Interviewer: The target is an antibiotic biosynthesis monooxygenase from Paracoccaceae: MAHVMITHSVADFGTWQQAFVDALPMRQEAGEKSAQIFRDAGDPNTITGLFEWDSADRAKEYVTSARLRTAMEGAGVTSQPQVTFLDGA

The starting binder is an antibody Fv: VH: QVQLQQSGAEVKKPGESLKISCEASGYDFTGHLMGWVRQMPGKGLEWMGIIYPKNSGTRYSPPFQGQVTITADRSITTAYLEWSSLKASDTAMYYCARLIVWYNPNDKAPWGQGTLVTVSS VL: DIQMTQSPDSLAVSLGERATINCESSQTLYQSYIGKNDLAWYQQKPGQPPKLLISWASNRQSGVPDRFSGSGSGTSFTLTISSLQAEDVAVYYCQQNGHKSYTFGQGTRLEIK

Predicted complex (target, then binder):
């Protein structure tokens, strides 16, 4: 079990959120176990997700995939994602 | 064939409104970010803002926030840049360009031909 | 916003000689998740819109001549033209494209000596 934090900006939260919800089957197939989504308090179109994944290897494979890049582009993501892998304390 | 066709050159006076256009063809207009870039005479390129045409979501570069409005009409695959009240300092070449965050080797990053806006008394 | 500073502001190079243009960013452009730098190089010939030459700091785009190459990582980047041709007279811009903004460098004017 691995934890991943991802932050990026979007052009429109509502559109991104719908695309994110629609992509749940794809992320579950890739190894996602849970997701929490947060909006930055100072810039609500900067989005941070905290994810739980089967393994770090599966998460790394997904975050570097062309499939994810295509999905992010189609969802109106406007920045490179900041990706941080986290261990339990 | 991917093309961005911009509206023609404009000669305006300070205080007048203006809306210039960028018509896209040859790709999925609604699914890709479109940006506007200013180039003042003899100066470099400045990004102004972007629009996601699918939902008209916009982000502006700070100097341009509140100074211009970017819109899109999905039915005619056209993006717009609009001023409510032009200033002489708005004299520049304005480009539309497809904005790409994740480049592939074959991406051409299409730009419009430019629209020259001249604002003088 | 990330500041992008190019050097020199202009240069003159003899035909067939090497031209070197530098770009420095105020913050790192390295993206650890993908192992690449989000830095592009554009060419703008007189009277034309900009044209993408190099993406990801070092990836020459399709149809761009082999004499163009990009290098560097983090905050320091270089565009090199190994053998200058007459058609290379242009202004060259670096651009970052990954930090909420899409900042260009101020440009470097390249002329034939």
């Amino acid at each position: 079990m691995a934890h991943v934090m991802i932050t990026h900006s979007v052009a429109d939260f509502g559109t991104w959120q719908q695309a994110f919800v629609d992509a749940l089957p794809m992320r579950q197939e890739a190894g996602e176990k849970s997701a929490q989504i947060f909006r930055d308090a100072g810039d609500p179109n900067t989005i941070t997700g905290l994810f739980e994944w089967d393994s770090a290897d599966r998460a790394k494979e997904y975050v570097t995939s062309a499939r994810l890049r295509t999905a992010m582009e189609g969802a109106g993501v406007t920045s490179q994602p900041q990706v941080t892998f986290l261990d339990g304390a | 064939q991917v093309q961005l066709q911009q509206s023609g050159a404009e000669v305006k006076k300070p205080g007048e409104s203006l809306k210039i256009s960028c018509e896209a063809s040859g790709y999925d207009f609604t699914g890709h970010l479109m940006g506007w870039v200013r180039q003042m005479p003899g100066k470099g390129l400045e990004w102004m803002g972007i629009i996601y045409p699918k939902n008209s979501g916009t982000r502006y570069s700070p100097p341009f926030q509140g100074q211009v409005t970017i819109t899109a009409d999905r039915s005619i695959t056209t993006a717009y840049l609009e001023w409510s009240s032009l200033k002489a300092s708005d004299t520049a070449m304005y480009y539309c360009a497809r904005l790409i965050v994740w480049y592939n080797p074959n991406d051409k990053a299409p730009w419009g031909q430019g629209t020259l806006v001249t604002v003088s008394s | 916003d990330i500041q992008m500073t190019q050097s020199p502001d202009s240069l003159a190079v003899s035909l067939g000689e090497r031209a070197t243009i530098n770009c420095e960013s105020s913050q790192t452009l390295y993206q650890s998740y993908i192992g690449k730098n989000d830095l592009a190089w554009y060419q703008q010939k007189p009277g034309q819109p900009p044209k993408l030459l190099i993406s990801w700091a070092s990836n020459r785009q399709s149809g761009v001549p082999d004499r163009f190459s990009g290098s560097g990582s983090g905050t320091s980047f270089t565009l090199t033209i190994s053998s200058l041709q007459a058609e290379d007279v242009a202004v060259y811009y670096c651009q970052q494209n990954g930090h909420k903004s899409y900042t260009f460098g101020q440009g470097t004017r390249l002329e034939i000596k």

Where do they meet?

Designer: Mainly along the target's loop from Gly76 to Pro81, flanked by helix residues such as Arg69 and Met72, strand residues such as Val83, and Asp43 in another loop. Numbering is sequential along each chain. Antibody residues carry VH or VL, and the rest are the target's. All structures and binding effects here are computed, and only experiments could confirm them.

Interviewer: What does VH R98Y do?

Designer: VH Arg98, in CDR-H3, has no stable contact with the target. The variant is predicted to bind more weakly, so the starting design remains our reference, the best so far. No reliable binding pose emerges; perhaps the arginine supports the loop's shape.

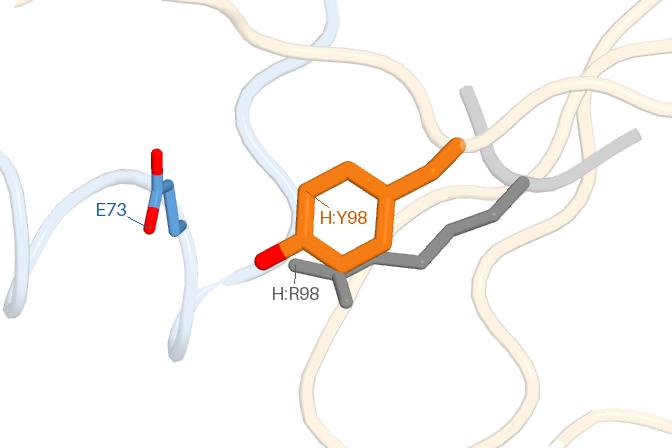
VH R98Y is shown with target Glu73, with the old side chain gray, the new one orange and the target blue. Dashes in these pictures mark polar contacts in a single prediction; some don't hold up in repeat predictions, and the text doesn't count them.

Interviewer: And VH Y52F, in CDR-H2?

Designer: VH Tyr52 hydrogen-bonds to the Gly74 backbone and rests against Gly76. Removing its hydroxyl is predicted to be helpful, making this the reference. The phenylalanine lies against Gly74, Ala75 and Gly76, small residues that may suit a nonpolar ring. Elsewhere, VH Trp102 lets go of Gln80, and VL Lys100 loses its hydrogen bond to Thr46.

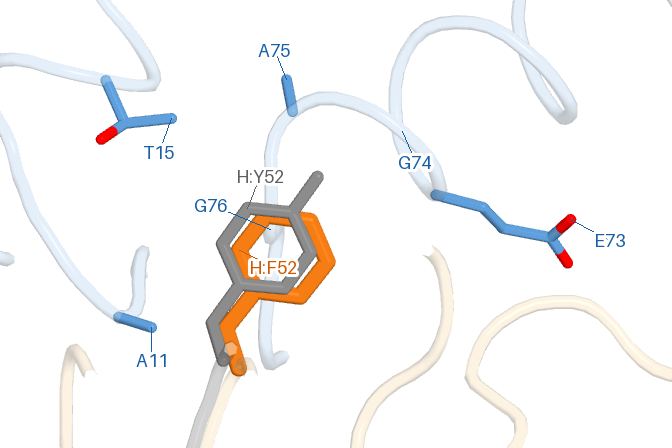
VH Y52F appears with target Gly74, Ala75 and Gly76.

Interviewer: What about VH L33R?

Designer: VH Leu33, in CDR-H1, sits against Thr78. Arginine is predicted to be very harmful, and the complex cannot be modelled reliably. A long, charged side chain probably fits poorly against the central loop.

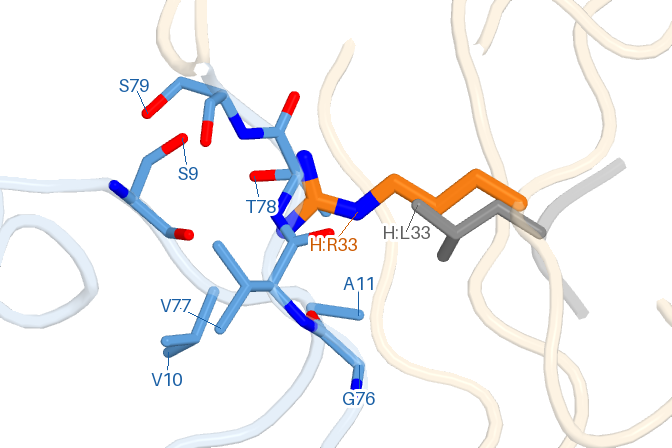
VH L33R is overlaid on the reference pose near target Val77, Thr78 and Ser79.

Interviewer: How does VL G98N fare?

Designer: VL Gly98, in CDR-L3, hydrogen-bonds through its backbone to Gln82. The mutation is predicted to be harmless, with no gain, and is not kept. Asparagine only grazes Ser79, Gln80 and Gln82. Elsewhere, new hydrogen bonds to Gln80 may offset lost packing against Thr64.

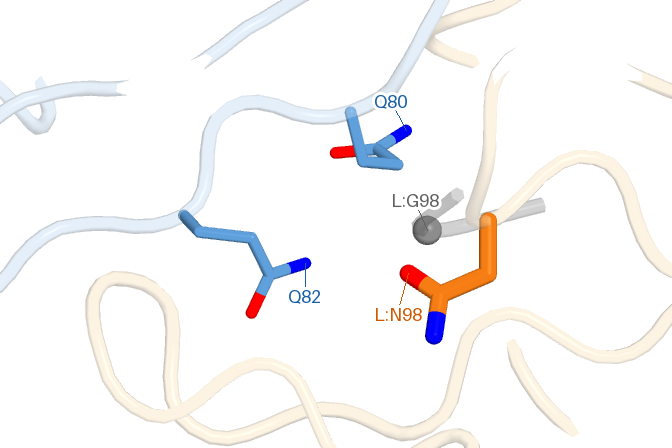
VL G98N is shown with target Gln80 and Gln82.

Interviewer: What happens with VH W102E?

Designer: VH Trp102, in CDR-H3, lies against Arg69, Met72 and Pro81. This variant is predicted to bind far more weakly, with no dependable pose. Although glutamate could pair with Arg69, it presumably cannot replace the ring's broad nonpolar surface.

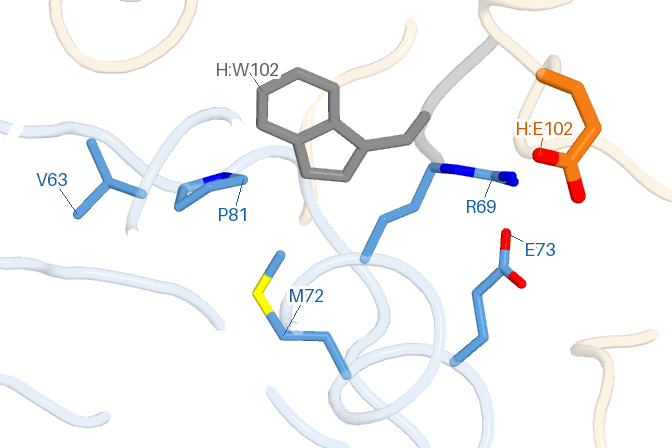
VH W102E is overlaid on the reference pose beside target Arg69, Met72, Glu73 and Pro81.

Interviewer: And VH G31S, in CDR-H1?

Designer: VH Gly31 just brushes Glu73. Predicted binding is about the same, so the reference stands. Serine skims Glu73 and Gly74, apparently too peripheral to matter much.

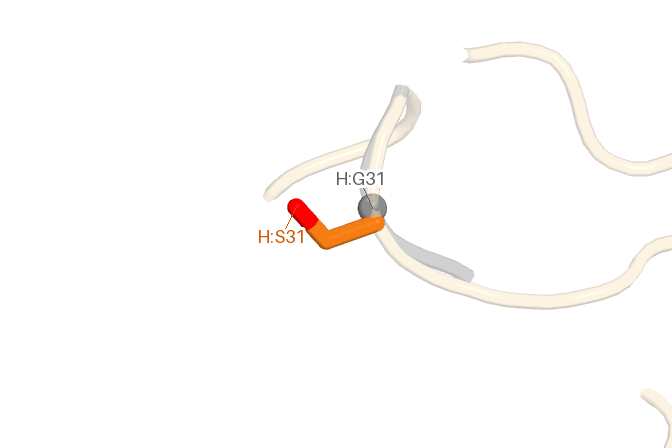
VH G31S is shown with no target residue near enough to draw.

Interviewer: What about VH I50Q with VL Q31S and G98H?

Designer: VH Ile50 contacts Thr78, VL Gln31 hydrogen-bonds to the Pro81 backbone, and VL Gly98 has its backbone bond to Gln82. The combination is predicted to be very harmful. Its placement is uncertain, so contacts cannot explain the loss or single out a mutation.

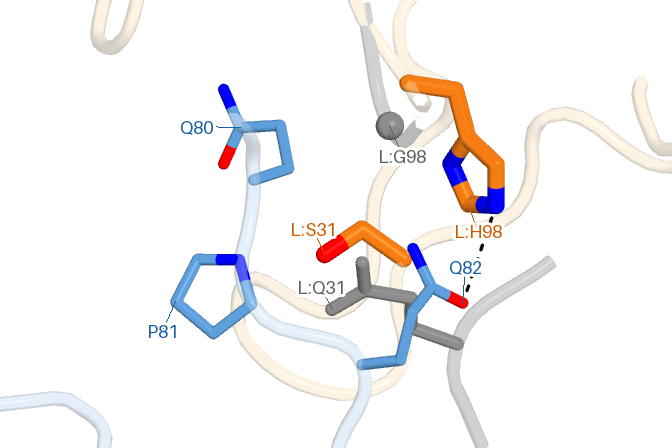
VL Q31S and G98H appear with target Gln80, Pro81 and Gln82.

Interviewer: And VH R59V, V101Y and W102E together?

Designer: VH Arg59 touches Ser9 and forms a salt bridge with Asp43. VH Val101 lies along Thr78 to Gln80, its backbone bonding to Gln80, while VH Trp102 covers Arg69, Met72 and Pro81. The variant is predicted to bind far more weakly and finds no convincing pose. VH W102E alone may suffice for that, leaving the other two unjudged.

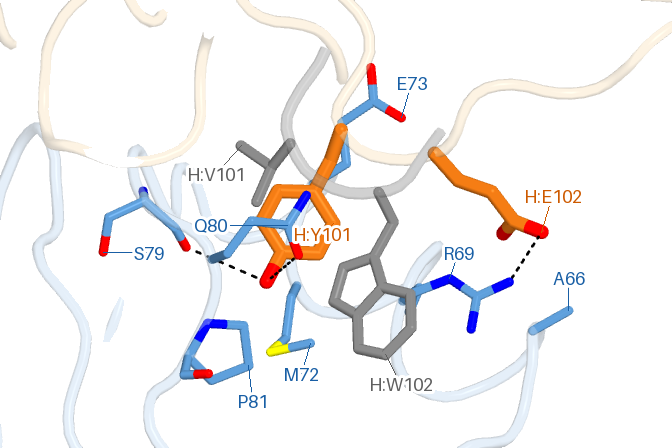
VH V101Y and W102E are shown with target Arg69, Met72, Gln80 and Pro81.

Interviewer: What does VL Y33N do?

Designer: VL Tyr33, in CDR-L1, rests on Val63, Thr64 and Val83. Asparagine is predicted to be very harmful, leaving the binding geometry unresolved. It is probably too small and polar for this largely hydrophobic patch.

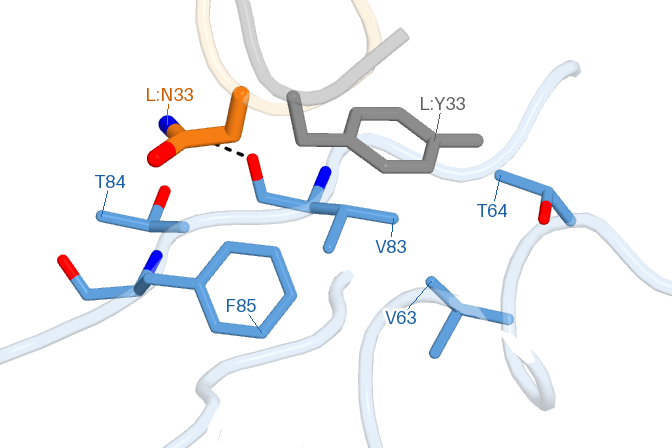
VL Y33N appears with target Val63, Thr64 and Val83.

Interviewer: How about VH L99I?

Designer: VH Leu99, in CDR-H3, makes no lasting target contact. The variant is predicted to bind more tightly and becomes the reference. Isoleucine makes none either, but VH Trp102 and VL Gln31 regain Gln80, while some contacts with Thr64, Thr78 and Gln82 disappear. Branching nearer the backbone may adjust the loop indirectly.

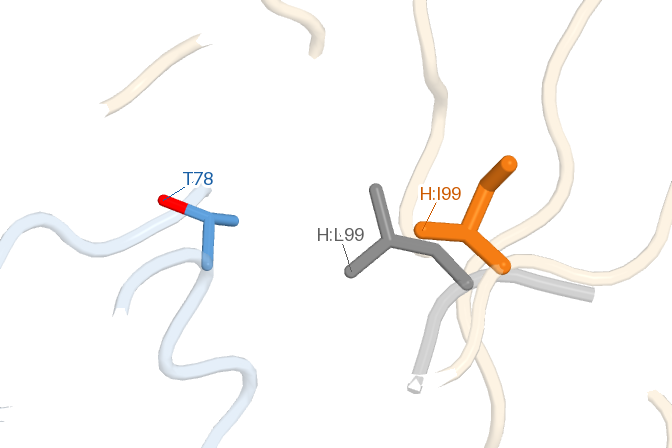
VH L99I is shown with target Thr78.

Interviewer: And VL Q31L with G35D, in CDR-L1?

Designer: VL Gln31 now touches Gln80 and hydrogen-bonds to Gln82; VL Gly35 has no consistent contact. Together they are predicted to be helpful, and both are carried forward. Leucine keeps the Gln80 packing, while aspartate finds no steady partner. VH Ile50 and VH Arg59 gain contact with Thr78, though VH Phe52 and VH Trp102 lose some contacts. The fit may shift favorably, but neither mutation can be credited alone.

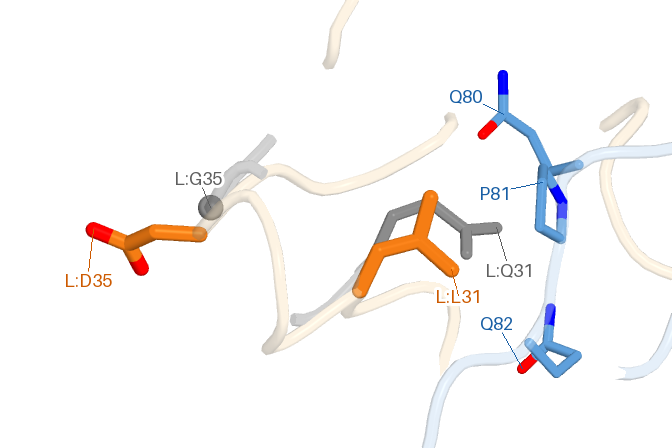
VL Q31L and G35D appear with target Gln80, Pro81 and Gln82.

Interviewer: What about VH R59K with VL Y102R?

Designer: VH Arg59 pairs with Asp43 and touches Ser9 and Thr78; VL Tyr102 hydrogen-bonds to the Thr78 backbone. This variant is predicted to bind more weakly. VL Arg102 preserves that bond, but VH Lys59 only hydrogen-bonds to Ser9. The missing salt bridge is a plausible cause, though the mutations are not separated.

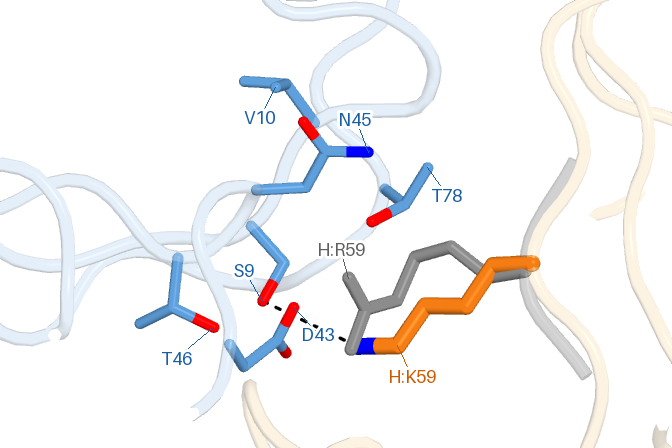
VH R59K is shown with target Ser9, Asp43 and Thr78.

Interviewer: How do VH L33M and N55K fare?

Designer: VH Leu33 contacts Thr78, and VH Asn55, in CDR-H2, contacts Thr15. The pair is predicted to be harmful. Methionine reaches both Val77 and Thr78, and lysine still meets Thr15, so the contacts offer no clear explanation.

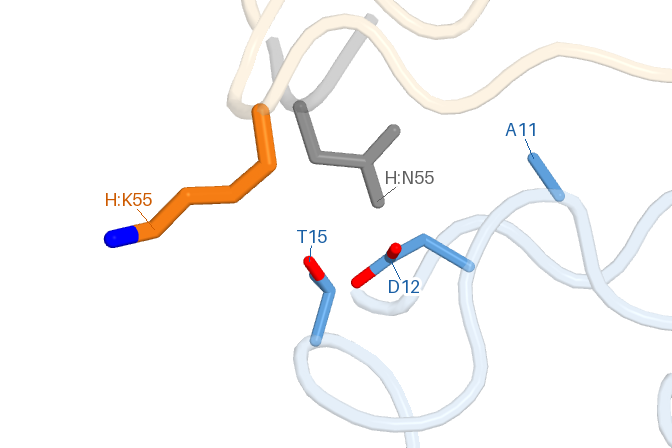
VH N55K appears with target Ala11, Asp12 and Thr15.

Interviewer: And VH N55S and V101I with VL N59T?

Designer: VH Asn55 touches Thr15, VH Val101 lines Thr78 to Gln80, and VL Asn59, in CDR-L2, has no regular contact. Predicted to bind more tightly, this variant becomes the reference. Serine meets Asp12 and Thr15. Isoleucine loses Thr78 but keeps Ser79, Gln80 and the backbone hydrogen bond, and threonine stays off the interface. VH Phe52 regains Ala75, and VH Trp102 its bond to Gln80. Those gains may contribute, but the credit belongs to the set.

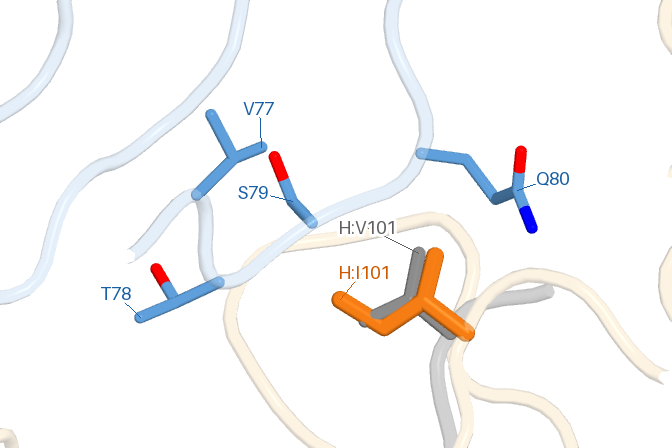
VH V101I is shown with target Thr78, Ser79 and Gln80.

Interviewer: What about VH N104D with VL Y33L and Y102H?

Designer: VH Asn104 hydrogen-bonds to Arg69, VL Tyr33 covers Val63 and Val83, and VL Tyr102 bonds to the Thr78 backbone. These mutations are jointly predicted to be harmful. Leucine additionally reaches Lys60, Thr64 and Phe85, but aspartate disengages and histidine only brushes Thr78. The lost hydrogen bonds may outweigh the added packing.

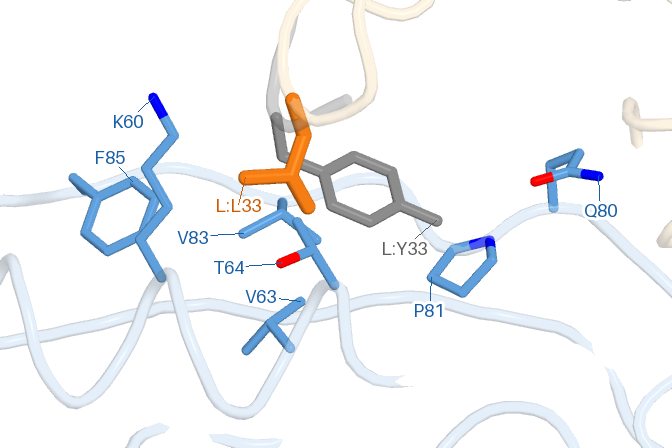
VL Y33L appears with target Lys60, Val63, Thr64, Val83 and Phe85.

Interviewer: What does VH W102F do?

Designer: VH Trp102 lies against Arg69, Met72, Glu73 and Pro81 and hydrogen-bonds to Gln80. Phenylalanine is predicted to be harmless but no better, so the reference stays. It keeps that packing without the hydrogen bond, which, given the glutamate result, suggests the aromatic surface matters most.

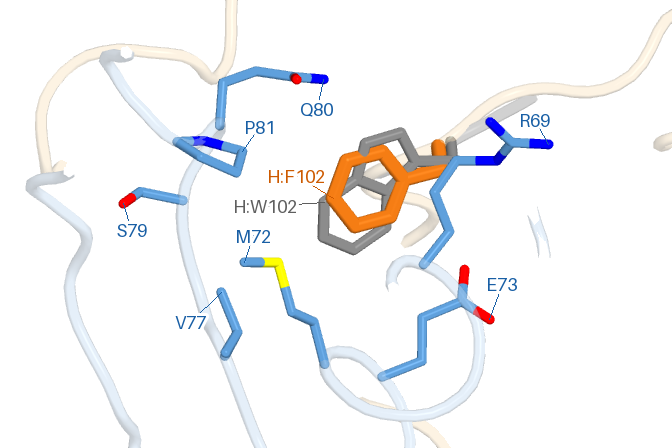
VH W102F is shown with target Arg69, Met72, Glu73, Gln80 and Pro81.

Interviewer: Which design comes out best overall?

Designer: The one carrying VH Y52F, N55S, L99I and V101I with VL Q31L, G35D and N59T. It is predicted to bind far more tightly than the start, with a confidently modelled interface.

Its sequence is: VH: QVQLQQSGAEVKKPGESLKISCEASGYDFTGHLMGWVRQMPGKGLEWMGIIFPKSSGTRYSPPFQGQVTITADRSITTAYLEWSSLKASDTAMYYCARIIIWYNPNDKAPWGQGTLVTVSS VL: DIQMTQSPDSLAVSLGERATINCESSQTLYLSYIDKNDLAWYQQKPGQPPKLLISWASTRQSGVPDRFSGSGSGTSFTLTISSLQAEDVAVYYCQQNGHKSYTFGQGTRLEIK

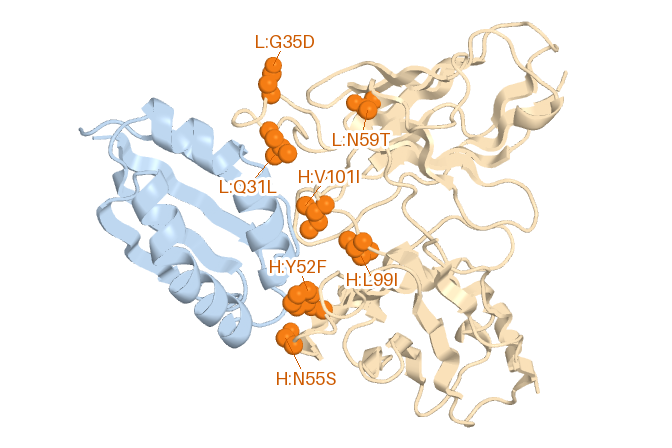
The final complex shows the target in pale blue and the binder in pale orange, with mutated side chains as orange spheres.

Interviewer: So what does this target want from a binder?

Designer: The predictions favor nonpolar packing along its central loop: VH Leu33 and VH Ile50 on Thr78, VH Phe52 over Gly74 to Gly76, and VH Ile101 and VL Leu31 against Gln80. On the flanks, they favor an aromatic ring at VH 102 and a large side chain with hydrophobic surface, such as tyrosine, at VL 33.

They also favor retaining the polar links: VH Arg59 and VL Lys100 to Asp43, VH Asn104 to Arg69, VL Tyr102 to the Thr78 backbone, and the VH 101 backbone to Gln80. That advice rests on modelled contacts and combined mutations, so it is less certain.

They argue against arginine at VH 33, glutamate at VH 102 and asparagine at VL 33, each of which puts a charged or polar group where a more hydrophobic one packs. Even without touching the target, CDR-H3 positions matter: the predictions prefer arginine over tyrosine at VH 98, and isoleucine over leucine at VH 99.